Refining a nanobody against a Lacticaseibacillus CdiI protein

The surface this nanobody covers combines short helices and loops, dotted with aspartates and small hydrophobic patches, with a C-terminal tail containing leucine and proline. It belongs to our target, a CdiI immunity protein domain-containing protein from Lacticaseibacillus. Every structure and every effect on binding described here comes from computation, not experiment.

Target sequence: MMATIDQLSQEAQQTALENFIAFYTAHYHADGMDVLSQLDQSGHVADINQYLLDNRSLTAEDVKNGLLTQRRGNLIGLIQALNISFNANGIPDTPWETWLQNIVADLPQGL

Starting binder: EVQLVESGGGLVKPGGSLRLSCAASGFTVRSYGMAWFRQAPGKEREFVSAISASGRTYYADSVKGRFTISRDNAKNSLYLQMNSLRAEDTAVYYCARTIVRRRGRLRVYPYYWGQGTLVTVSS

Structure prediction before any mutation:
């Protein structure tokens, strides 16, 4: 019915990764990434964040292309850890922002 | 297993300085948000400072300008440099692994705690 990131066609996986990068980088700059760290036992978030820090002077397009070529394994591994399903076109079954709001709503009361 | 061990507390006179350390094991400090909290006798545990997974730092208003949070990823450790200490800084200080999130206001969601280290600021 729905597919995991590694089951998608090459074109669908590219769409999924580009959409995830846009979501990820928006929240990286707004300091929203720690929620993902709780779900990522393999350190993918740390590796992606280090790449973003090391390349903070690049344009958004260059950062996207660099992540797709140099951190593709981390992106795929992170998405797998988040346990996200996609349709055949690489669109997640829950929009990323809605998914994040749902995760945040389940957190214990913040301090 | 996740463990956080604080050290560096002690007795210090007002105006003095201390540096607290938190040694982490069972996870990589650079991968997670980390925070310091403190609890004075008879009071609720209160936020002191945080560093997000992306490296952005936050401070309670009462300590801003006097305390500095940092981490050393090679030593897998979190630090709190405390300068210009005051009597009201007397508390048990706790290291925590946390989620740090800022949307209008800062929220921290600590999941793992250390045992605490006592800081006493007294004449």
């Amino acid at each position: 019915m729905m597919a995991t990131i590694d089951q998608l066609s090459q074109e669908a996986q590219q769409t999924a990764l580009e959409n995830f990068i846009a979501f990820y980088t928006a929240h990286y700059h707004a300091d929203g990434m720690d929620v993902l760290s709780q779900l990522d036992q393999s350190g993918h978030v740390a590796d992606i964040n280090q790449y973003l820090l090391d390349n903070r002077s690049l344009t958004a397009e260059d950062v996207k292309n660099g992540l797709l070529t140099q951190r593709r394994g981390n992106l795929i591994g992170l998405i797998q850890a988040l346990n996200i399903s996609f349709n055949a076109n690489g669109i997640p079954d829950t929009p990323w922002e809605t998914w994040l709001q749902n995760i945040v709503a389940d957190l214990p009361q913040g301090l | 297993e996740v463990q956080l061990v604080e050290s560096g507390g002690g007795l210090v006179k007002p105006g003095g300085s201390l540096r607290l350390s938190c040694a982490a094991s069972g996870f990589t400090v650079r991968s997670y948000g980390m925070a310091w909290f403190r609890q004075a006798p008879g009071k609720e545990r209160e936020f002191v400072s945080a560093i997000s997974a992306s490296g952005r730092t936050y401070y309670a208003d009462s300590v801003k300008g006097r305390f500095t949070i940092s981490r050393d990823n090679a030593k897998n450790s979190l630090y709190l440099q405390m300068n210009s200490l005051r009597a009201e800084d007397t508390a048990v200080y706790y290291c925590a692994r946390t989620i740090v999130r800022r949307r209008g206001r800062l929220r921290v969601y600590p999941y793992y705690w250390g045992q605490g280290t006592l800081v006493t600021v007294s004449s």

Residues are numbered sequentially along each chain, without an antibody numbering scheme. Each step makes substitutions in the current lead, the best binder so far, and is judged against it.

1. Does R97M affect how the binder binds the target? Result: It seems to, as predicted binding weakens greatly. The binder's Arg97, in CDR3, hydrogen-bonds to target Gln38. Methionine has no side-chain donor for that bond, which may be why the variant cannot be placed reliably on the target. We keep the starting design.

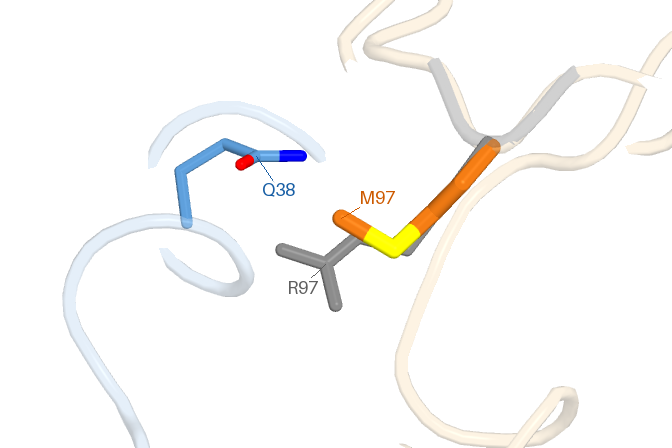
R97M overlaid on the earlier pose beside target Gln38, with the old side chain gray, the new one orange and target residues blue. These views use one predicted model apiece and draw its polar contacts as dashes; a bond that most other predictions lack is treated as absent in the text.

2. Should we expect Y109W to boost binding? Result: No, expect a decline. The binder's Tyr109, in CDR3, lies along the target's tail from Leu107 to Gly110. The larger tryptophan ring may fit less well in this design, but the pose is too uncertain to show how. Tyrosine stays.

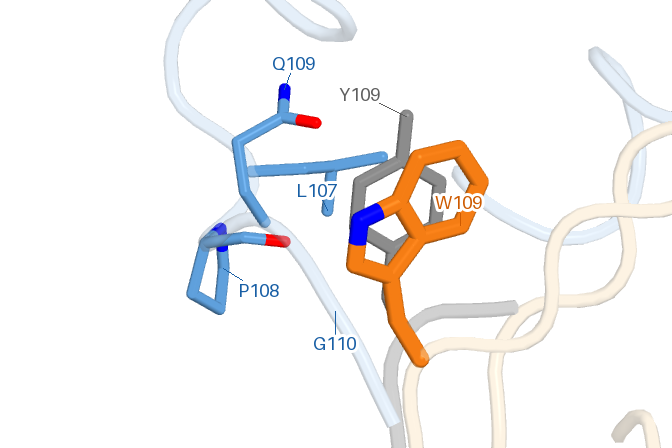
Y109W beside target Leu107, Pro108, Gln109 and Gly110.

3. True or false: A53I, R102K and Y109W together would favor binding. Result: True, by a large predicted margin, and this becomes the current lead. In the binder's CDR2, Ile53 keeps alanine's backbone hydrogen bond to target Asp34 and adds packing against Asp34, Val45 and Ala46. Binder Trp109 hydrogen-bonds to the backbone of target Pro108, while binder Lys102, like the arginine before it, only grazes the surface. Since Y109W alone is unfavorable, isoleucine filling a hydrophobic patch is a plausible explanation, though it is not isolated.

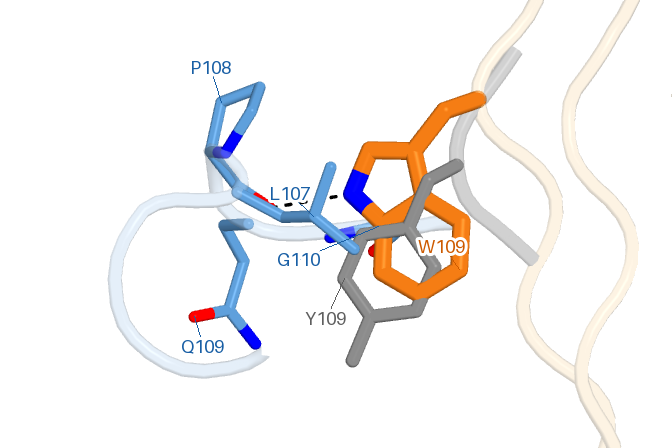
Y109W with the target's tail, Leu107 to Gly110.

4. Which label fits Y32N, V100H and R101A together: beneficial, detrimental or neutral? Result: Strongly detrimental in the prediction, so none is kept. In the binder's CDR1, Asn32 loses tyrosine's contact with target Ser37. Binder Ala101 touches target Val35 but gives up arginine's salt bridge to Asp31 and its packing on Val104. New contacts from binder His100 to target Asp34 and Val35 apparently do not compensate.

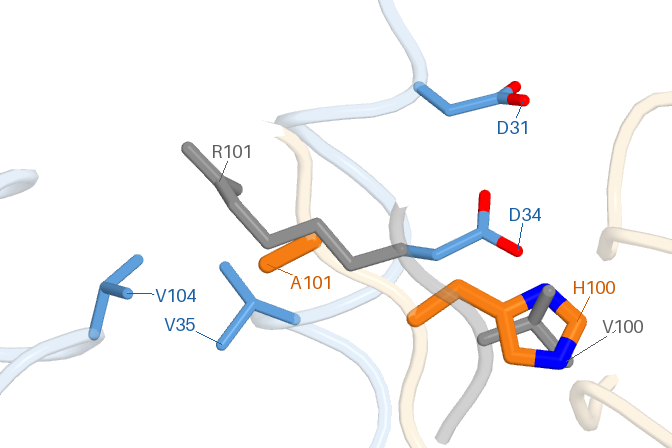
R101A and V100H among target Asp31, Asp34, Val35 and Val104.

5. Does the W109R variant hold the target more tightly? Result: Seemingly not; its modelled grip loosens sharply. Binder Trp109 rests on target Leu107, Pro108 and Gly110, whereas the arginine variant finds no dependable pose. A charged side chain probably suits this largely nonpolar stretch poorly. The current lead stands.

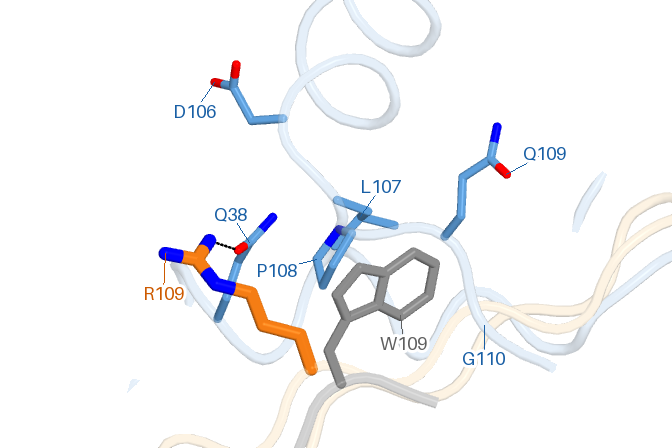
W109R near target Gln38 and Asp106 through Gly110.

6. Do I53K, S54Q and I99V together affect binding? Result: They seem to: computed binding is much weaker, and we discard them. In the current lead, Ile53 covers target Val45 and Ala46, Ser54 meets target Asn49, and Ile99 sits against target Val35 and Gln38. Adding charge at one hydrophobic contact and trimming another could both hurt, but no trustworthy pose confirms this.

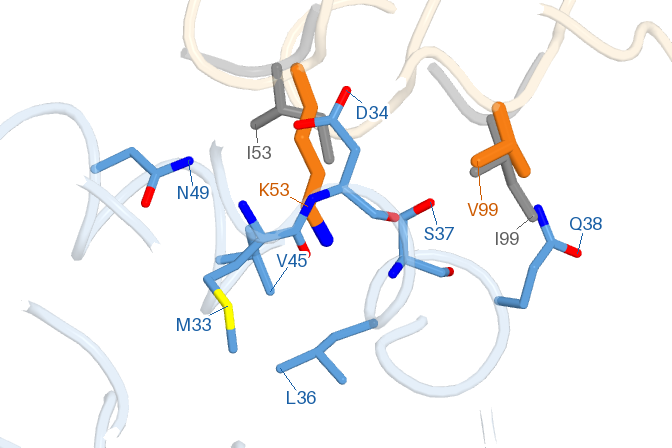
I53K and I99V overlaid on the earlier pose, near target Asp34, Gln38, Val45 and Asn49.

7. Should we expect a boost from R30F, R101W and W109M? Result: No, expect a steep decline. Replacing the binder's Arg30 and Arg101 removes salt bridges to target Asp47 and Asp31, respectively, and binder Met109 retains only Leu107 among its partners in the target's tail. Lost charge pairing and thinner packing may both contribute. The current lead is unchanged.

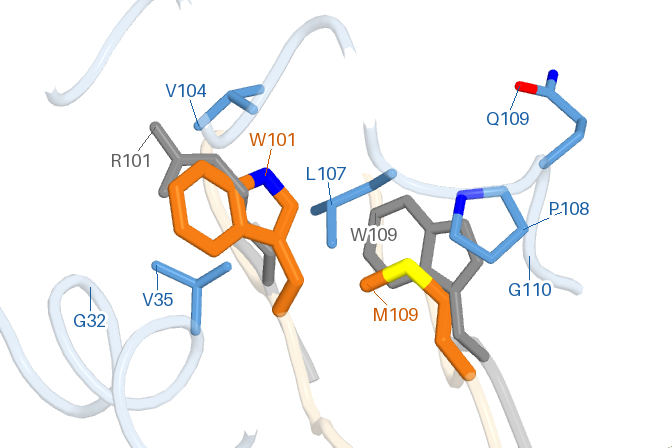
W109M and R101W with target Val35, Val104 and Leu107 through Gly110.

8. True or false: Y32R, I53W and R56K would favor binding. Result: False; they are predicted to disfavor it heavily and are dropped. In the current lead, Tyr32 leans on target Ser37, Ile53 fits against target Asp34, Val45 and Ala46, and Arg56 hydrogen-bonds to the backbone of target Tyr28. Tryptophan may crowd isoleucine's site, but the variant's placement is uncertain and any of the three could be responsible.

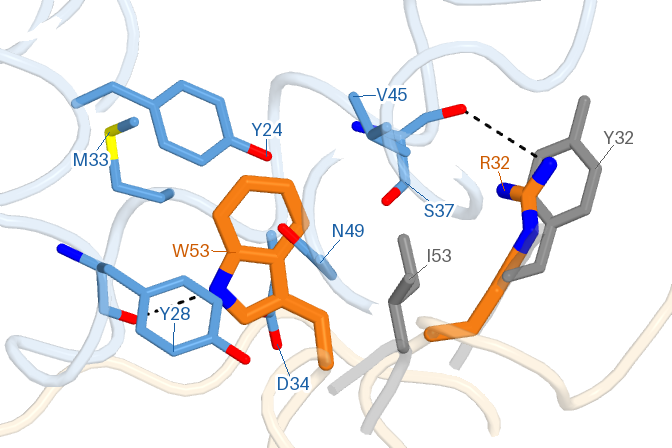
I53W and Y32R near target Tyr28, Asp34, Ser37 and Val45.

9. Is W109V beneficial, detrimental or neutral? Result: Beneficial, as computed, and it joins the current lead. Binder Val109 touches only target Pro108, surrendering tryptophan's broader packing and hydrogen bond. However, binder Arg107 now lies against target Leu107 and hydrogen-bonds to the backbone of Pro108. The smaller side chain may give its neighbor room to reach the tail.

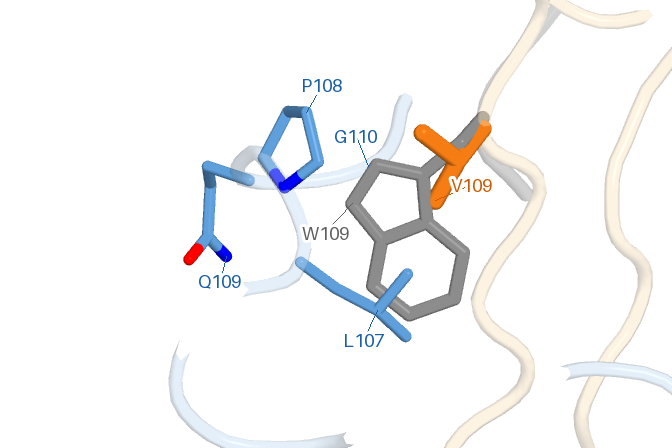
W109V beside target Leu107, Pro108, Gln109 and Gly110.

10. Does a variant with I53L, K102G and R107F hold on more tightly? Result: Seemingly not; its predicted grip is far looser, so we set it aside. Phenylalanine lacks the donor groups of binder Arg107, which bonds to target Pro108. Leucine reshapes the side chain facing target Asp34 and Ala46, and glycine may make CDR3 floppier. Without a reliable pose, these remain conjectures.

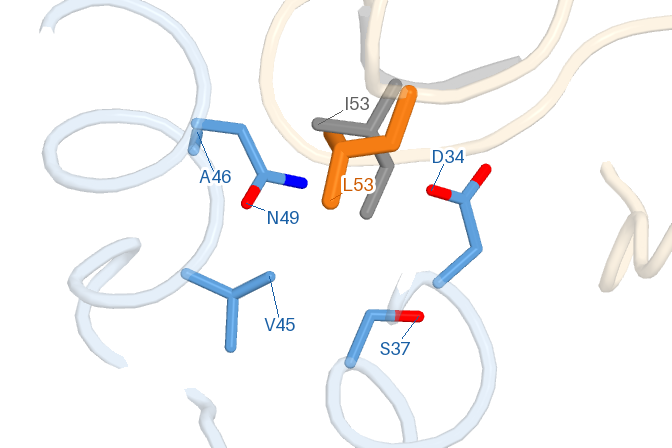
I53L among target Asp34, Ser37, Val45, Ala46 and Asn49.

11. Do S54R, R103E and P110Q change how the binder binds? Result: Apparently so: modelled binding weakens greatly, with no clear pose, and none is retained. In the current lead, Ser54 hydrogen-bonds to target Asn49, Arg103 bonds to the backbone of target His27, and Pro110 rests on target Leu111. All these contacts are put at risk, and glutamate may also be repelled by the acidic target.

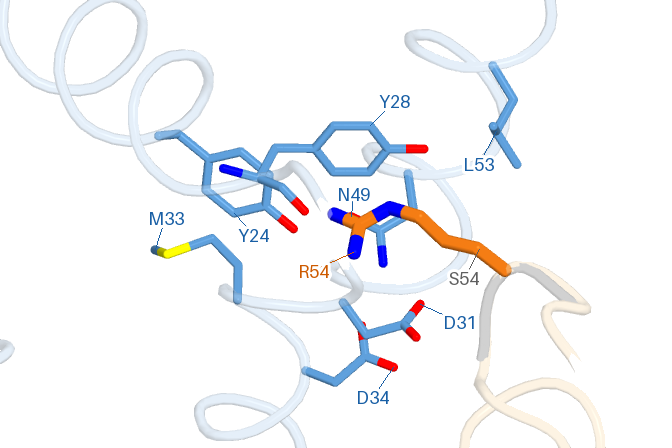
S54R overlaid on the earlier pose, near target Tyr28, Asp31, Asp34 and Asn49.

12. Should we expect V108D to strengthen binding? Result: No, expect a large drop. Binder Val108 shares a backbone-to-backbone hydrogen bond with Leu111, the target's last residue. Aspartate could in principle keep that bond, but it brings negative charge near a hydrophobic side chain and the chain's terminal carboxylate. That may explain why no convincing pose emerges. Valine stays.

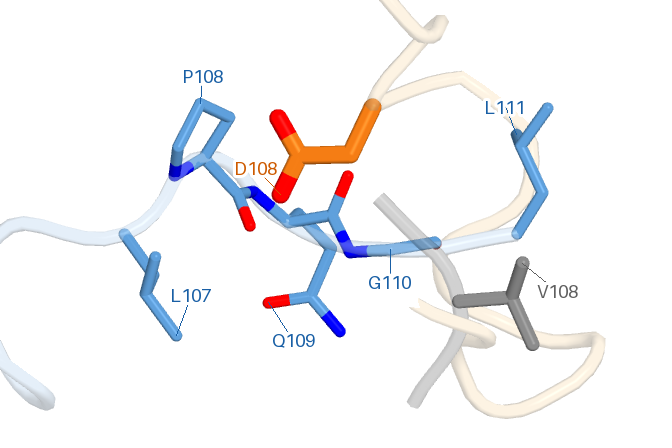
V108D overlaid on the earlier pose, beside target Leu107 through Leu111.

13. True or false: R30L, S54T and K102F would favor binding. Result: False; the prediction strongly disfavors them, and the current lead remains. Leucine cannot reproduce binder Arg30's salt bridge to target Asp47. Threonine adds a methyl group near target Asn49, and phenylalanine replaces a lysine that merely brushes target Ala30. The variant's pose is unresolved, so the salt bridge is only one suspect.

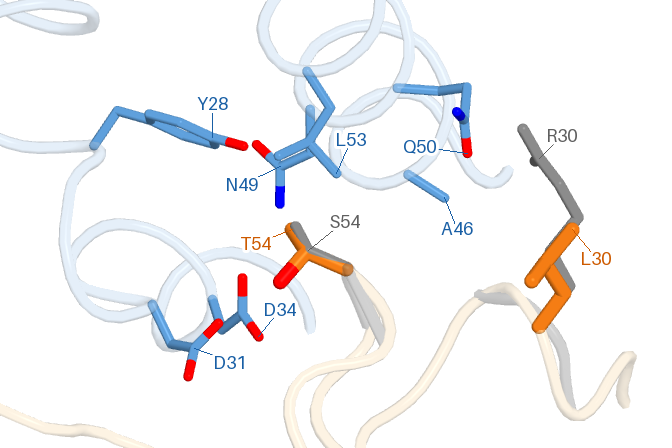
S54T and R30L overlaid on the earlier pose, near target Asp31, Ala46, Asn49 and Gln50.

14. Which label suits Y111L: beneficial, detrimental or neutral? Result: Beneficial in the prediction, and we carry it forward. The binder's Tyr111, in CDR3, hydrogen-bonds to target Gln38, while its leucine replacement makes no lasting target contact. Binder Arg30 also loses its packing against target Ala46. The contacts do not explain this gain.

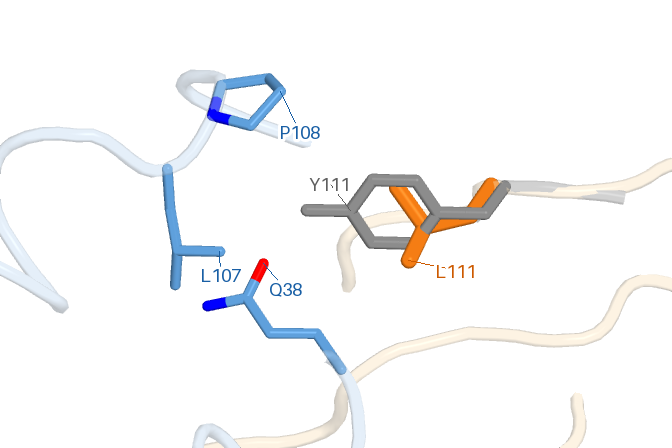
Y111L with target Gln38, Leu107 and Pro108.

15. Does the variant carrying S54F, R56K and Y58F grip more tightly? Result: Seemingly not; its computed hold loosens greatly, and we leave it behind. Binder Ser54 and Tyr58 hydrogen-bond to target Asn49 and Asp31, respectively, while binder Arg56 hardly reaches Asp31. Each phenylalanine removes a hydroxyl, a likely cost on this polar surface, although the variant cannot be positioned with confidence.

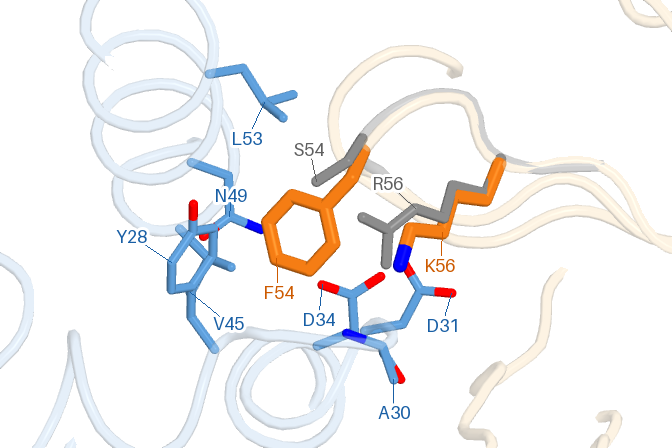
S54F and R56K overlaid on the earlier pose, near target Tyr28, Asp31 and Asn49.

16. Do Y32F, I53A and V109W affect binding? Result: They seem to: predicted binding falls sharply, so the current lead stays. Binder Phe32 still meets target Ser37, and binder Trp109 spreads along the tail, but binder Ala53 no longer reaches target Ala46. Hydrogen bonds also vanish from binder Ser54, Arg101 and Lys102 to target Asn49, Gly32 and Ala30, respectively. These losses appear to outweigh new contacts in CDR1.

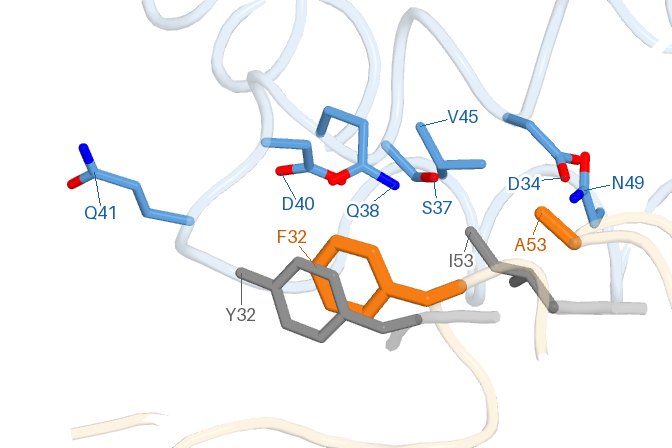
I53A and Y32F near target Asp34, Ser37, Gln38 and Asn49.

17. Should we expect Y32S to boost binding? Result: No, a decline is predicted. Binder Tyr32 lies against target Ser37, and serine keeps no stable contact. Asparagine also loses this contact whereas phenylalanine preserves it, suggesting that the ring supplies the necessary reach. We keep tyrosine.

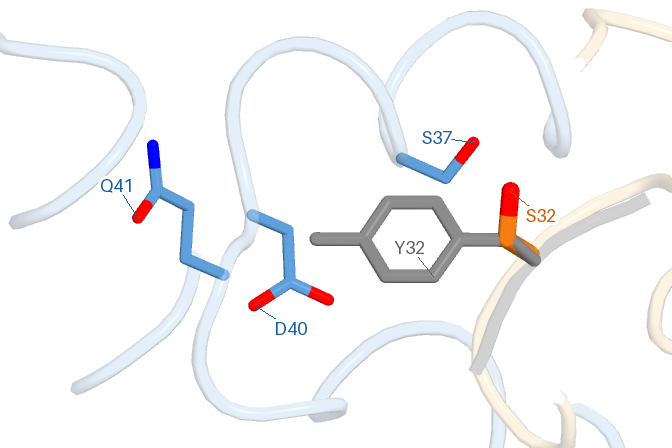
Y32S beside target Ser37, Asp40 and Gln41.

18. Are I53T, L106N and V108L together beneficial, detrimental or neutral? Result: Highly detrimental as modelled, and they are not adopted. Threonine puts a smaller, more polar group where binder Ile53 meets target Asp34 and Ala46. The other substitutions alter binder Leu106, which skims target Leu111, and binder Val108, which bonds to its backbone. Either site could suffer, and no firm pose tells us which.

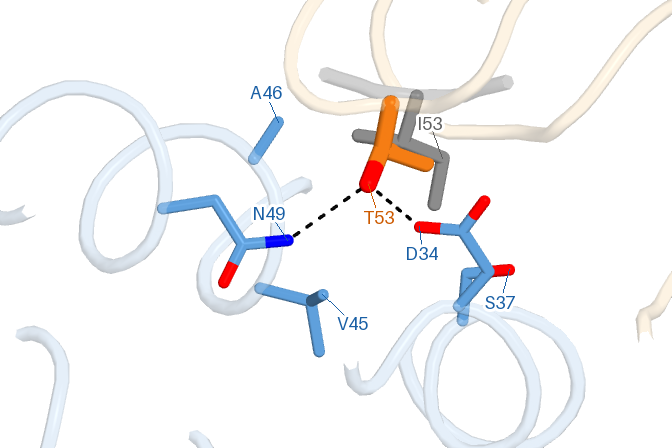
I53T among target Asp34, Ser37, Val45, Ala46 and Asn49.

The best design overall comes from step 14. It carries A53I, R102K, Y109V and Y111L, has a confidently modelled interface, and is predicted to bind far better than the start.

Final binder: EVQLVESGGGLVKPGGSLRLSCAASGFTVRSYGMAWFRQAPGKEREFVSAISISGRTYYADSVKGRFTISRDNAKNSLYLQMNSLRAEDTAVYYCARTIVRKRGRLRVVPLYWGQGTLVTVSS

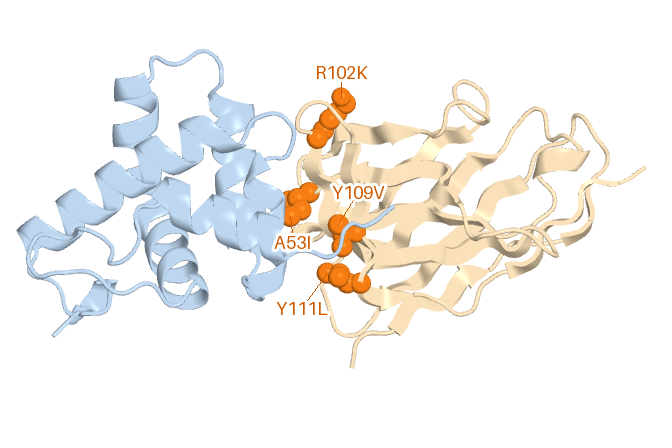
The whole final complex, with the target pale blue, the binder pale orange and side chains that differ from the start as orange spheres.

So what does this target want from a binder? Over its helices, the predictions favor fitted packing: an aromatic ring at binder position 32 against target Ser37, isoleucine at 53 against target Asp34 and Ala46, and isoleucine at 99 against target Val35 and Gln38. Around these they favor polar partners: binder Arg30 for target Asp47, hydroxyls at 52 and 58 for target Asp31, serine at 54 for target Asn49, and basic residues at 101 to 103 along the target's backbone. Most of these preferences rest on contacts and combined substitutions, so they are tentative individually.

At the target's tail, the predictions favor compact valines at binder positions 108 and 109, with binder Arg107 bonding to the backbone and binder Pro110 and Phe37 against target Leu111. They also prefer leucine to tyrosine at binder position 111, for no evident reason. Single substitutions give the clearest warnings: avoid aspartate at 108, arginine at 109, serine at 32 and, at least in the starting binder, methionine in place of Arg97.